# Substitutions in an antibody Fv against a MoaD/ThiS family protein

A tyrosine that follows a run of four glycines is the landmark of this site on the target, a MoaD/ThiS family protein from Flexistipes. The binder is an antibody Fv whose heavy chain (HC) and light chain (LC) are each numbered sequentially.

Target sequence: MIKVKIYGILRGYTGAAGLDLKNGITAAEIKSRLFGDKLDHSYIKVLLNGEHVDDKTVLADTSVSLFYIGGGGYPGG

Starting Fv: VH: QVQLKESGPGLVAPSQSLSITCTVSGLSLTNNAVNWVRQPPGKGLEWLGMISDSGRLYYNSTLKSRLSISKDNSKSQIFLKMNSLQTIDDARYYCVRVEFNSILSYYWGQGTLVTVSA VL: QAVVTQESALTTSPGETVTLTCRSSTGAGAGGYQANWVQEKPDHLFTGLIGASDVRVPGVPARFSGSLIGDKAALTITGAQTEDEAIYFCALEYGGHTVFGGGTKLTVL

The predicted pose of the binder on its target:
């Protein structure tokens, strides 16, 4: 089981601070399942034990944290 | 222990360019975003821009035409260049590191004072 | 150019709960924003308190908590102490862009 912890603005997209997903999916698949095309995925950082994981990394029996870091024209910007 | 140190010119003539270097010790820049922030004397904070861990650049829209941010991962250095300085650009300039741990962490440098005078 | 609004000053007493607020003049976009809180003490000493709206920075006392409900960010100090007298800035961010509020001067006692 993959435990997914969701932080900051990403919670507005998922409606939850945490989710459980089945083993054997990649970090890219996590982003696709949780956010679809609502958000540019390059702004979504997936962390395992404090380390950024590559989009192709297959995950199993672990916990990951998702943060939003990136640009894009929101208020004033 | 992670430390940030800003190094700048101190005094700059009007209409000249500012170059500030932020040196990060103790960690690689590959998992860190770095922001530039300034505080004019007796005033609040103004965000200047950010360089992401992947090298993507973001600038304060009112200052964008005068700003350039870059980094050198091999030297653990982040650079700020600002053109066409005037006295309104007097400020203490800070680099602020955002670390992507299991808990998001913000680390501030001590800042470097920049004065624009004739 | 959004303006981020904070109370200019608040006064509290030791042991009291105080809440500082922060919001954008233009509101949040479709995806919202997230908030950071930073404390300034004399001689330009800046300490990050809260990131990602509600994540306490390691080493920050448990009396500090953050929230974001709708477009209103808040920093709550539960049981304020005299050393909490400081200026508190919020920063609202989306997509790597950040706008600071004007800061709240908190006086304790």
């Amino acid at each position: 089981m993959i435990k997914v912890k969701i932080y900051g603005i990403l919670r507005g997209y998922t409606g939850a601070a945490g989710l459980d997903l089945k083993n054997g999916i990649t970090a890219a698949e996590i982003k696709s399942r949780l956010f679809g095309d609502k958000l540019d995925h390059s702004y979504i950082k997936v962390l395992l034990n404090g380390e950024h994981v590559d989009d192709k990394t297959v995950l199993a029996d672990t916990s990951v944290s998702l943060f939003y870091i990136g640009g894009g024209g929101y208020p004033g910007g | 222990q992670v430390q940030l140190k800003e190094s700048g010119p101190g005094l700059v003539a009007p209409s000249q360019s500012l170059s500030i270097t932020c040196t990060v010790s103790g960690l690689s820049l590959t998992n860190n975003a770095v922001n530039w922030v300034r505080q004019p004397p007796g005033k609040g904070l103004e965000w200047l821009g950010m360089i992401s861990d992947s090298g993507r650049l973001y600038y304060n829209s009112t200052l964008k035409s005068r700003l350039s941010i870059s980094k050198d991962n091999s030297k653990s250095q982040i650079f700020l260049k600002m053109n066409s300085l005037q006295t309104i650009d007097d400020a203490r300039y800070y680099c602020v590191r955002v670390e992507f741990n299991s808990i998001l962490s913000y680390y501030w440098g001590q800042g470097t004072l920049v004065t624009v005078s004739a | 150019q959004a303006v981020v609004t904070q109370e200019s000053a608040l006064t509290t007493s030791p042991g009291e709960t105080v809440t500082l607020t922060c919001r954008s003049s233009t509101g949040a976009g479709a995806g919202g924003y997230q908030a950071n809180w930073v404390q300034e003490k004399p001689d330009h000493l800046f300490t990050g308190l809260i990131g990602a709206s509600d994540v306490r920075v390691p080493g920050v006392p448990a009396r500090f908590s953050g929230s974001l409900i709708g477009d209103k960010a808040a920093l709550t100090i539960t049981g304020a102490q005299t050393e909490d007298e400081a200026i508190y800035f919020c920063a609202l961010e989306y997509g790597g862009h950040t706008v600071f509020g004007g800061g709240t001067k908190l006086t304790v006692l």

All structures and binding changes here come from a model's prediction of each interface, not from measurement. Each mutant is made from, and compared with, the baseline, meaning the best design so far.

## LC D54G

What happens when an aspartate in CDR-L2 becomes glycine?

Result: Predicted affinity decreases. The substitution removes a negative charge and frees the backbone, but neither version docks reliably, so contacts cannot explain the decline.

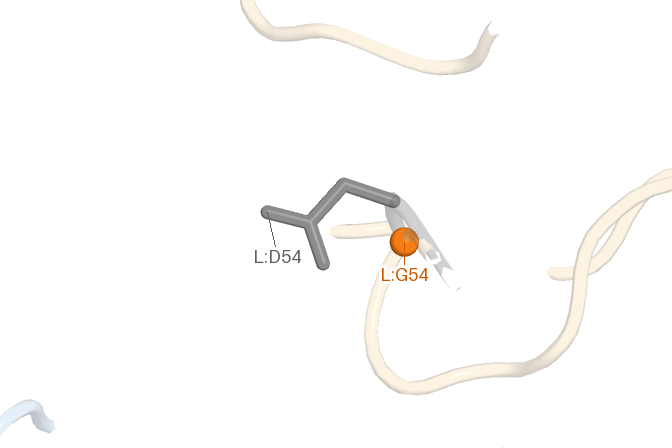
LC D54G, with the old binder overlaid on the new pose, the old residue gray and the new orange; target residues, blue elsewhere, are too distant to appear. Only one of the repeated predictions is pictured each time, with dashes for its possible hydrogen bonds; the text goes by what most predictions agree on, which may be fewer bonds.

## LC G31P

How does CDR-L1 respond to proline in place of glycine?

Result: The mutant is a poorer predicted binder. Proline may restrict the loop unfavorably, although the placement of both versions is too uncertain to tell.

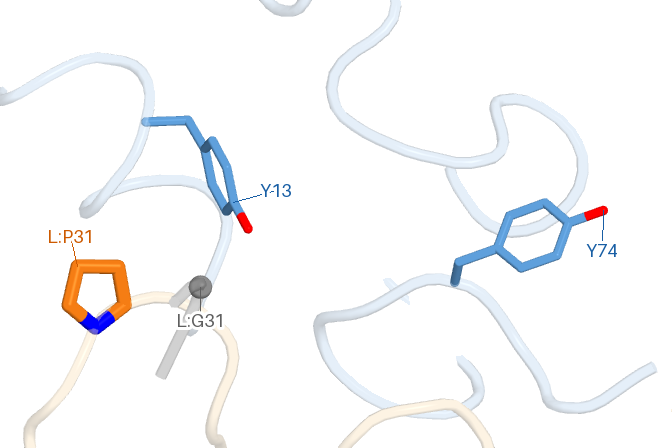
LC G31P with target Y13 and Y74.

## LC Q34S

What follows from shortening a CDR-L1 glutamine to serine?

Result: This is expected to hurt binding. Serine stays polar but has less reach for hydrogen bonding. With no dependable pose before or after, that explanation is tentative.

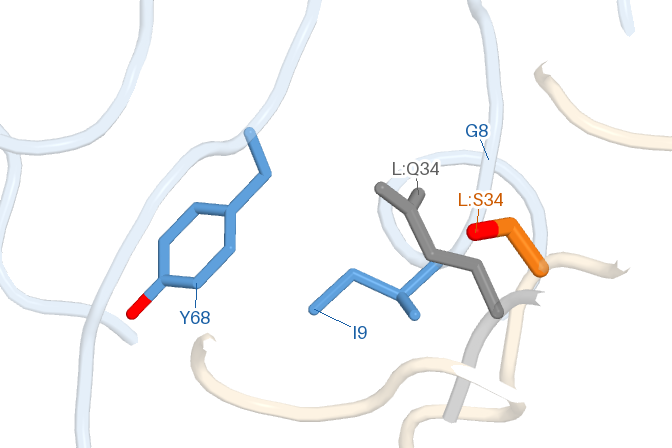
LC Q34S with target G8, I9 and Y68.

## HC Y58I

How does isoleucine compare with tyrosine at this CDR-H2 position?

Result: Predicted affinity increases, and the mutant becomes the baseline. The Fv now takes a credible pose, with HC I58 against target Y43 in a helix and target G70 in the glycine-rich loop. A compact hydrophobic side chain may fit between them better than a phenol ring.

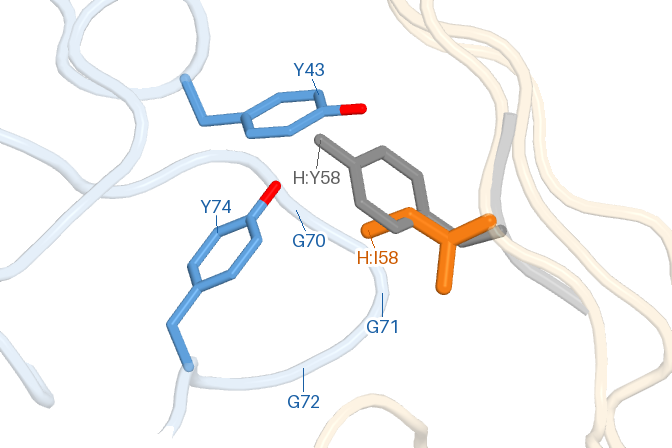
HC Y58I, with the old binder overlaid on the new pose, beside target Y43, G70, G71, G72 and Y74.

## LC G31D

What does aspartate do in place of this CDR-L1 glycine?

Result: It is predicted to strengthen binding and is carried forward. Glycine only grazes target I9, G12 and Y13, and aspartate is similarly peripheral, brushing target I9, Y13 and Y74. These faint contacts leave the gain unexplained.

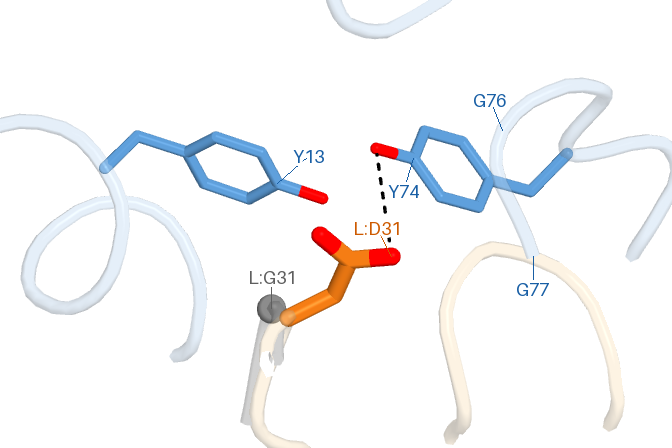
LC G31D with target Y13, Y74, G76 and G77.

## HC N101D

What if a CDR-H3 amide becomes an acid of similar shape?

Result: Predicted affinity decreases sharply. HC N101 rests against target E51 and hydrogen-bonds to the backbone of target H52, whereas the mutant has no reliable placement. Aspartate may be repelled by the glutamate, and its charged side chain cannot donate a hydrogen bond.

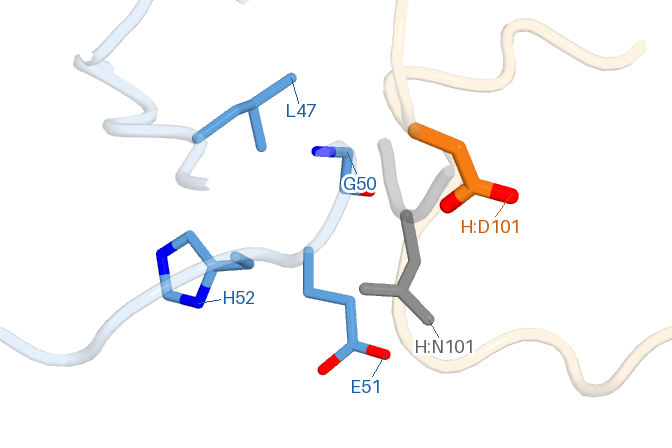
HC N101D with target L47, G50, E51 and H52.

## HC L104W

How does tryptophan fare in place of a CDR-H3 leucine?

Result: It is predicted to destabilize the complex severely. Leucine sits against target F67 and I69, and with tryptophan the Fv no longer docks convincingly. Both are hydrophobic, so the large, rigid ring is probably the wrong shape for this patch.

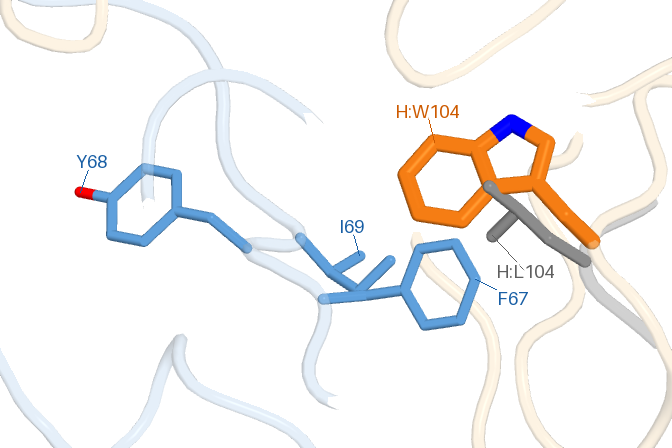
HC L104W with target F67, Y68 and I69.

## LC G95I

What comes of giving a CDR-L3 glycine a branched side chain?

Result: The mutant is a better predicted binder and becomes the baseline. Glycine merely skims target G72, G73 and Y74, while isoleucine nestles among target I9, L39, Y68 and Y74. Covering this cluster of aliphatic and aromatic groups plausibly supplies the gain.

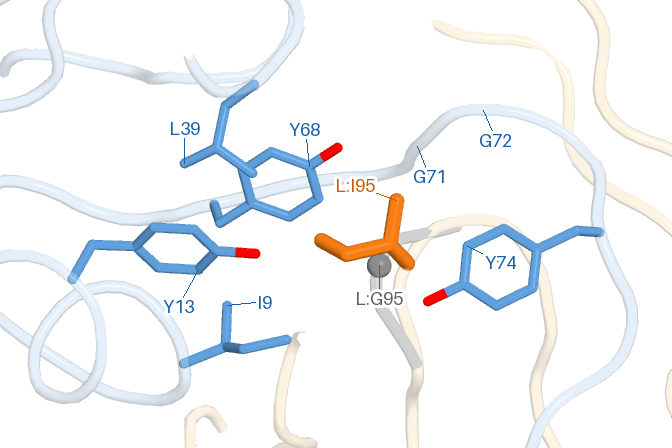
LC G95I with target residues including I9, L39, Y68 and Y74.

## HC S52T

Does adding a methyl group to a CDR-H2 serine matter?

Result: The substitution is predicted to stabilize the complex and joins the baseline. Both residues lie against target Y43, so the contact changes are elsewhere. HC M50 now meets target I69, LC E93 meets target G70, and LC Y94 forms a backbone-to-backbone hydrogen bond with target G71. Meanwhile, HC I58 leaves target G71 and HC V98 leaves target I69. Threonine may act indirectly, seating the target loop better against CDR-L3.

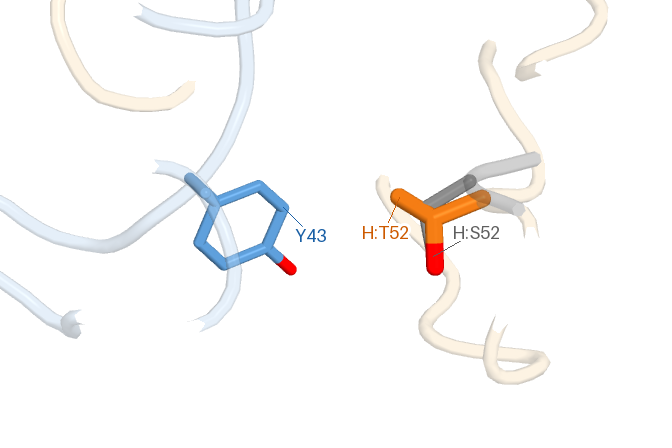
HC S52T with target Y43.

## HC V98I

What is the effect of one more carbon on a CDR-H3 valine?

Result: It is expected to hurt binding substantially. Neither residue keeps steady contact with the target, yet LC Y94 and LC G96 lose their backbone hydrogen bonds to target G71, and LC I95 loses target Y74. The extra bulk may disturb packing within the Fv that supports CDR-L3.

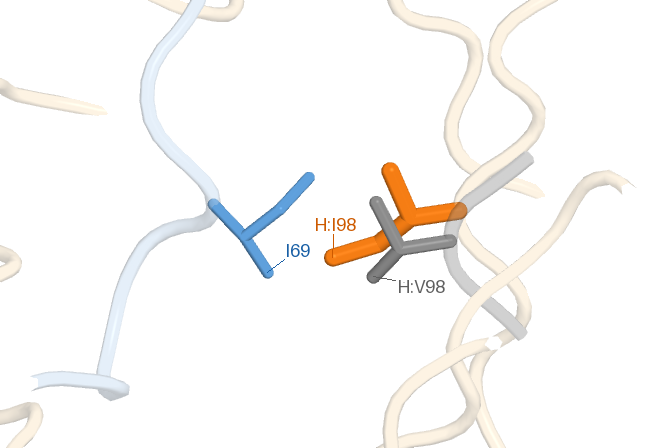
HC V98I with target I69.

## LC G96R

What happens when arginine replaces a glycine in CDR-L3?

Result: The mutant is a much poorer predicted binder. Glycine makes backbone hydrogen bonds with target G71 and G72, but arginine hardly reaches that G71. The Fv shifts, gaining contacts such as HC W47 with target G72 while losing the bond between LC Y94 and target G71. Closely paired backbones probably leave little room for a long side chain.

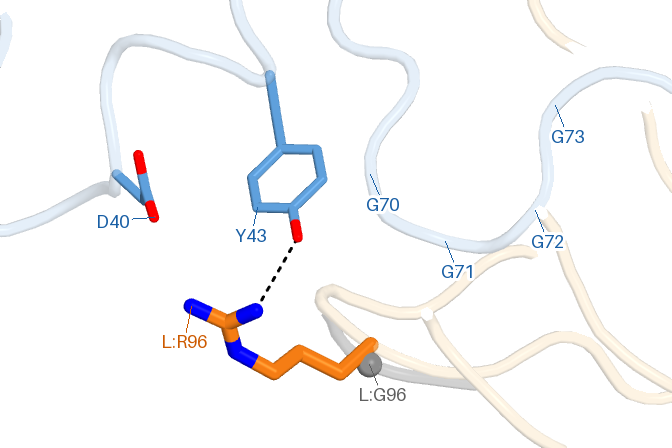
LC G96R with target D40, Y43 and G70 through G73.

## LC G32R

How does the same exchange play out in CDR-L1?

Result: It is predicted to weaken binding. Where glycine just brushes target I9, arginine packs against target I9 and G12 and hydrogen-bonds to the latter's backbone. However, the pose moves: HC M50 loses target I69, HC T52 loses target Y43, and the salt bridge from HC R56 to target D40 breaks. These CDR-H2 losses appear to outweigh the new contacts.

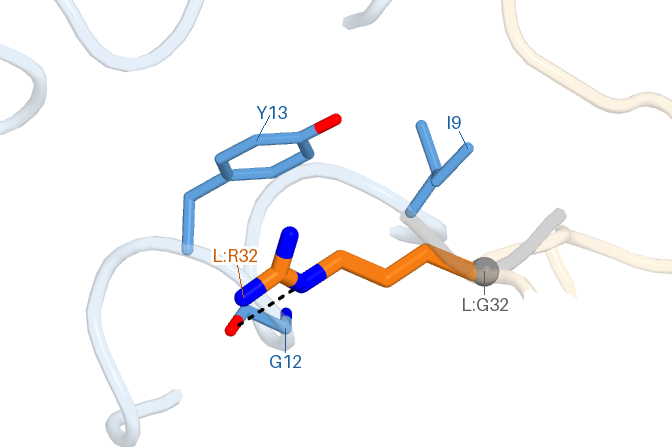
LC G32R with target I9, G12 and Y13.

## LC Y94D

What if a CDR-L3 tyrosine becomes aspartate?

Result: Predicted affinity decreases steeply. The backbone hydrogen bond with target G71 gives way to one with target Y68 as the Fv repositions. LC Q34 loses its bond to target Y68, and HC T52 leaves target Y43. Although tyrosine engages the target through its backbone, its ring may help hold the loop in place.

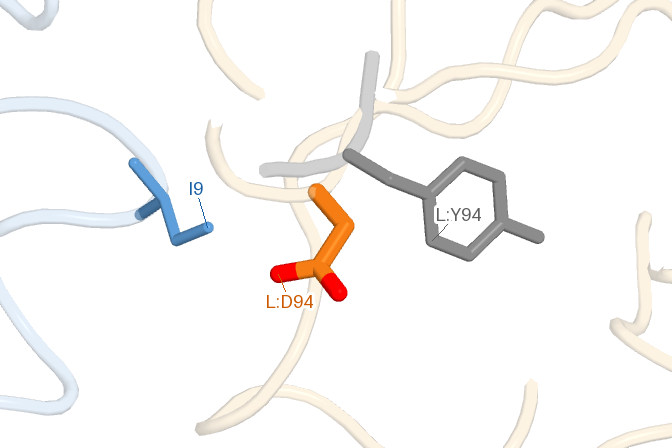
LC Y94D with target I9.

## LC I95L

Does it matter where this CDR-L3 side chain branches?

Result: Leucine is predicted to weaken binding greatly. It keeps isoleucine's contacts with target I9 and Y68, but trades target L39, G73 and Y74 for G72. The neighboring bond from LC Y94 to target G71 also disappears. This pocket seems to select for shape as well as hydrophobicity.

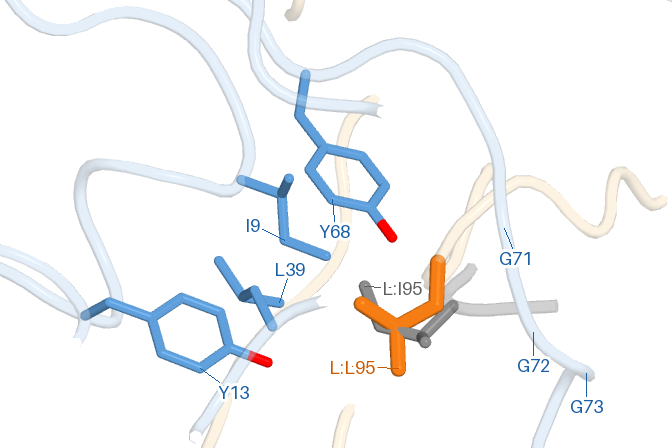
LC I95L with target residues including I9, L39, Y68, G72 and G73.

## LC A52Y

How does tyrosine perform in place of a CDR-L2 alanine?

Result: It is predicted to destabilize the complex considerably. Either residue contacts target F67, but with tyrosine present, HC L104 loses that ring and LC Y94 loses its bond to target G71. The larger side chain may crowd out an existing partner.

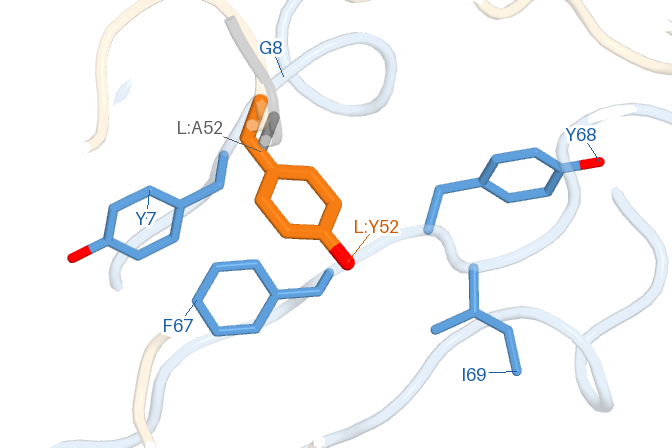
LC A52Y with target Y7, G8, F67, Y68 and I69.

## HC A33F

What does phenylalanine do at an alanine position in CDR-H1?

Result: The mutant is a far poorer predicted binder. Alanine scarcely meets target I69, while phenylalanine presses on target K45 and I69. The pose shifts, costing LC Y94 its bond to target G71 and LC I95 its contacts with target G73 and Y74. The ring may lever CDR-L3 out of position.

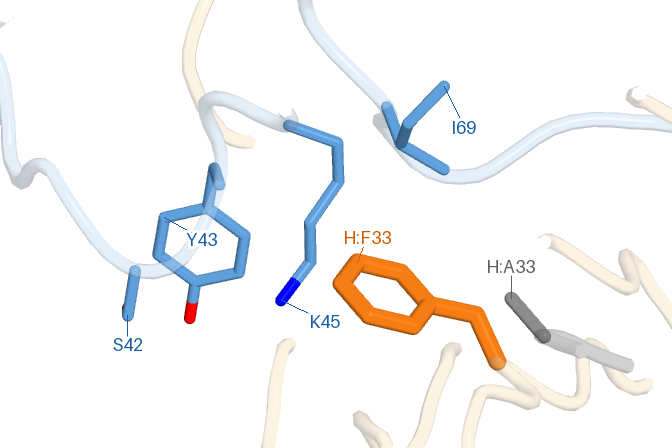
HC A33F with target S42, Y43, K45 and I69.

## LC A52T

How does threonine compare with alanine in CDR-L2?

Result: It is expected to hurt binding, though less than tyrosine. Contact with target F67 persists, so the contacts offer no clear cause. Together, the two substitutions suggest that a small nonpolar residue suits this spot.

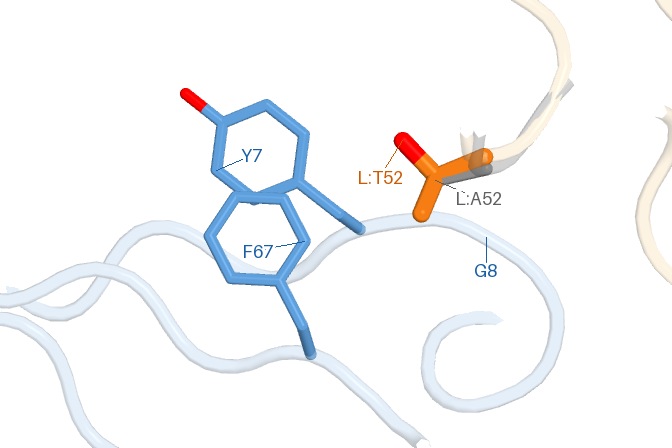
LC A52T with target Y7, G8 and F67.

## LC D31G

What happens if this CDR-L1 aspartate returns to glycine?

Result: Predicted affinity decreases, so aspartate stays. It has no persistent target contact in this baseline, and glycine only grazes target I9 and Y13. Yet the reversion separates LC I95 from target G73 and Y74, suggesting that aspartate supports that packing indirectly.

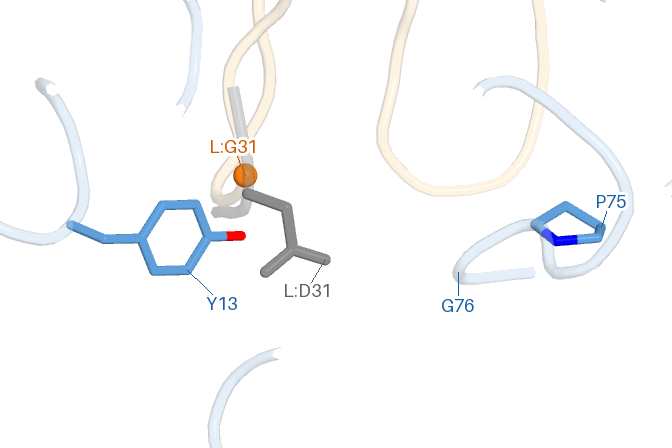
LC D31G with target Y13, P75 and G76.

## HC S52T + HC Y58I + LC G31D + LC G95I

The best design overall carries these four substitutions. It is a far better predicted binder than the starting Fv, and its interface is modelled with moderate confidence.

Final Fv: VH: QVQLKESGPGLVAPSQSLSITCTVSGLSLTNNAVNWVRQPPGKGLEWLGMITDSGRLIYNSTLKSRLSISKDNSKSQIFLKMNSLQTIDDARYYCVRVEFNSILSYYWGQGTLVTVSA VL: QAVVTQESALTTSPGETVTLTCRSSTGAGADGYQANWVQEKPDHLFTGLIGASDVRVPGVPARFSGSLIGDKAALTITGAQTEDEAIYFCALEYIGHTVFGGGTKLTVL

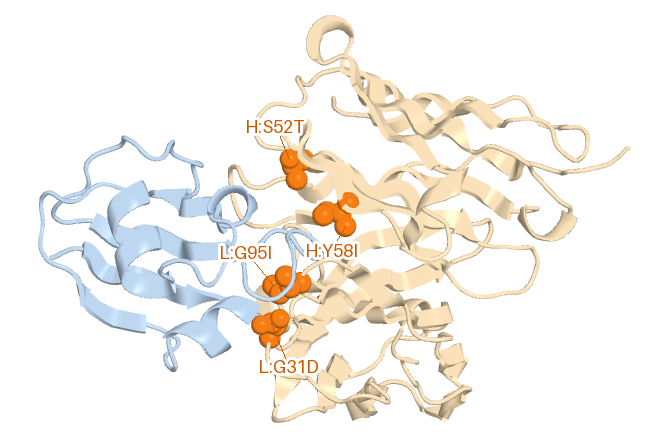
The whole final complex, with the target pale blue, the binder pale orange and the side chains that differ from the start as orange spheres.

## What this target wants from a binder

The predictions favor backbone pairing with the target's glycine-rich loop. LC Y94, G96 and H97 all hydrogen-bond to target G71, and every mutant that loses the LC Y94 bond falls far in predicted affinity. Tyrosine is preferred to aspartate at LC 94, and glycine to arginine at LC 96. Between them, isoleucine fits the cluster of target I9, L39, Y68 and Y74 better than glycine or leucine.

Around target F67, the predictions favor aliphatic side chains: LC A52, HC I103 and HC L104. Near target Y43, they favor compact, branched residues at HC 52 and 58. HC M50 and F100 cover target I69.

Polar contacts complete the modelled interface. Neutral amides are preferred at HC 101 and LC 34, where both bond to target backbone. Salt bridges join LC D54 to target R11, HC D53 to target K45 and HC R56 to target D40, though only the first of these positions is probed by a substitution.

Positions without steady target contact also count, with aspartate favored at LC 31 and valine at HC 98. The predictions argue against an acid beside target E51, extra bulk at HC 33, HC 104 or LC 52, and new local contacts that come at the expense of the overall pose.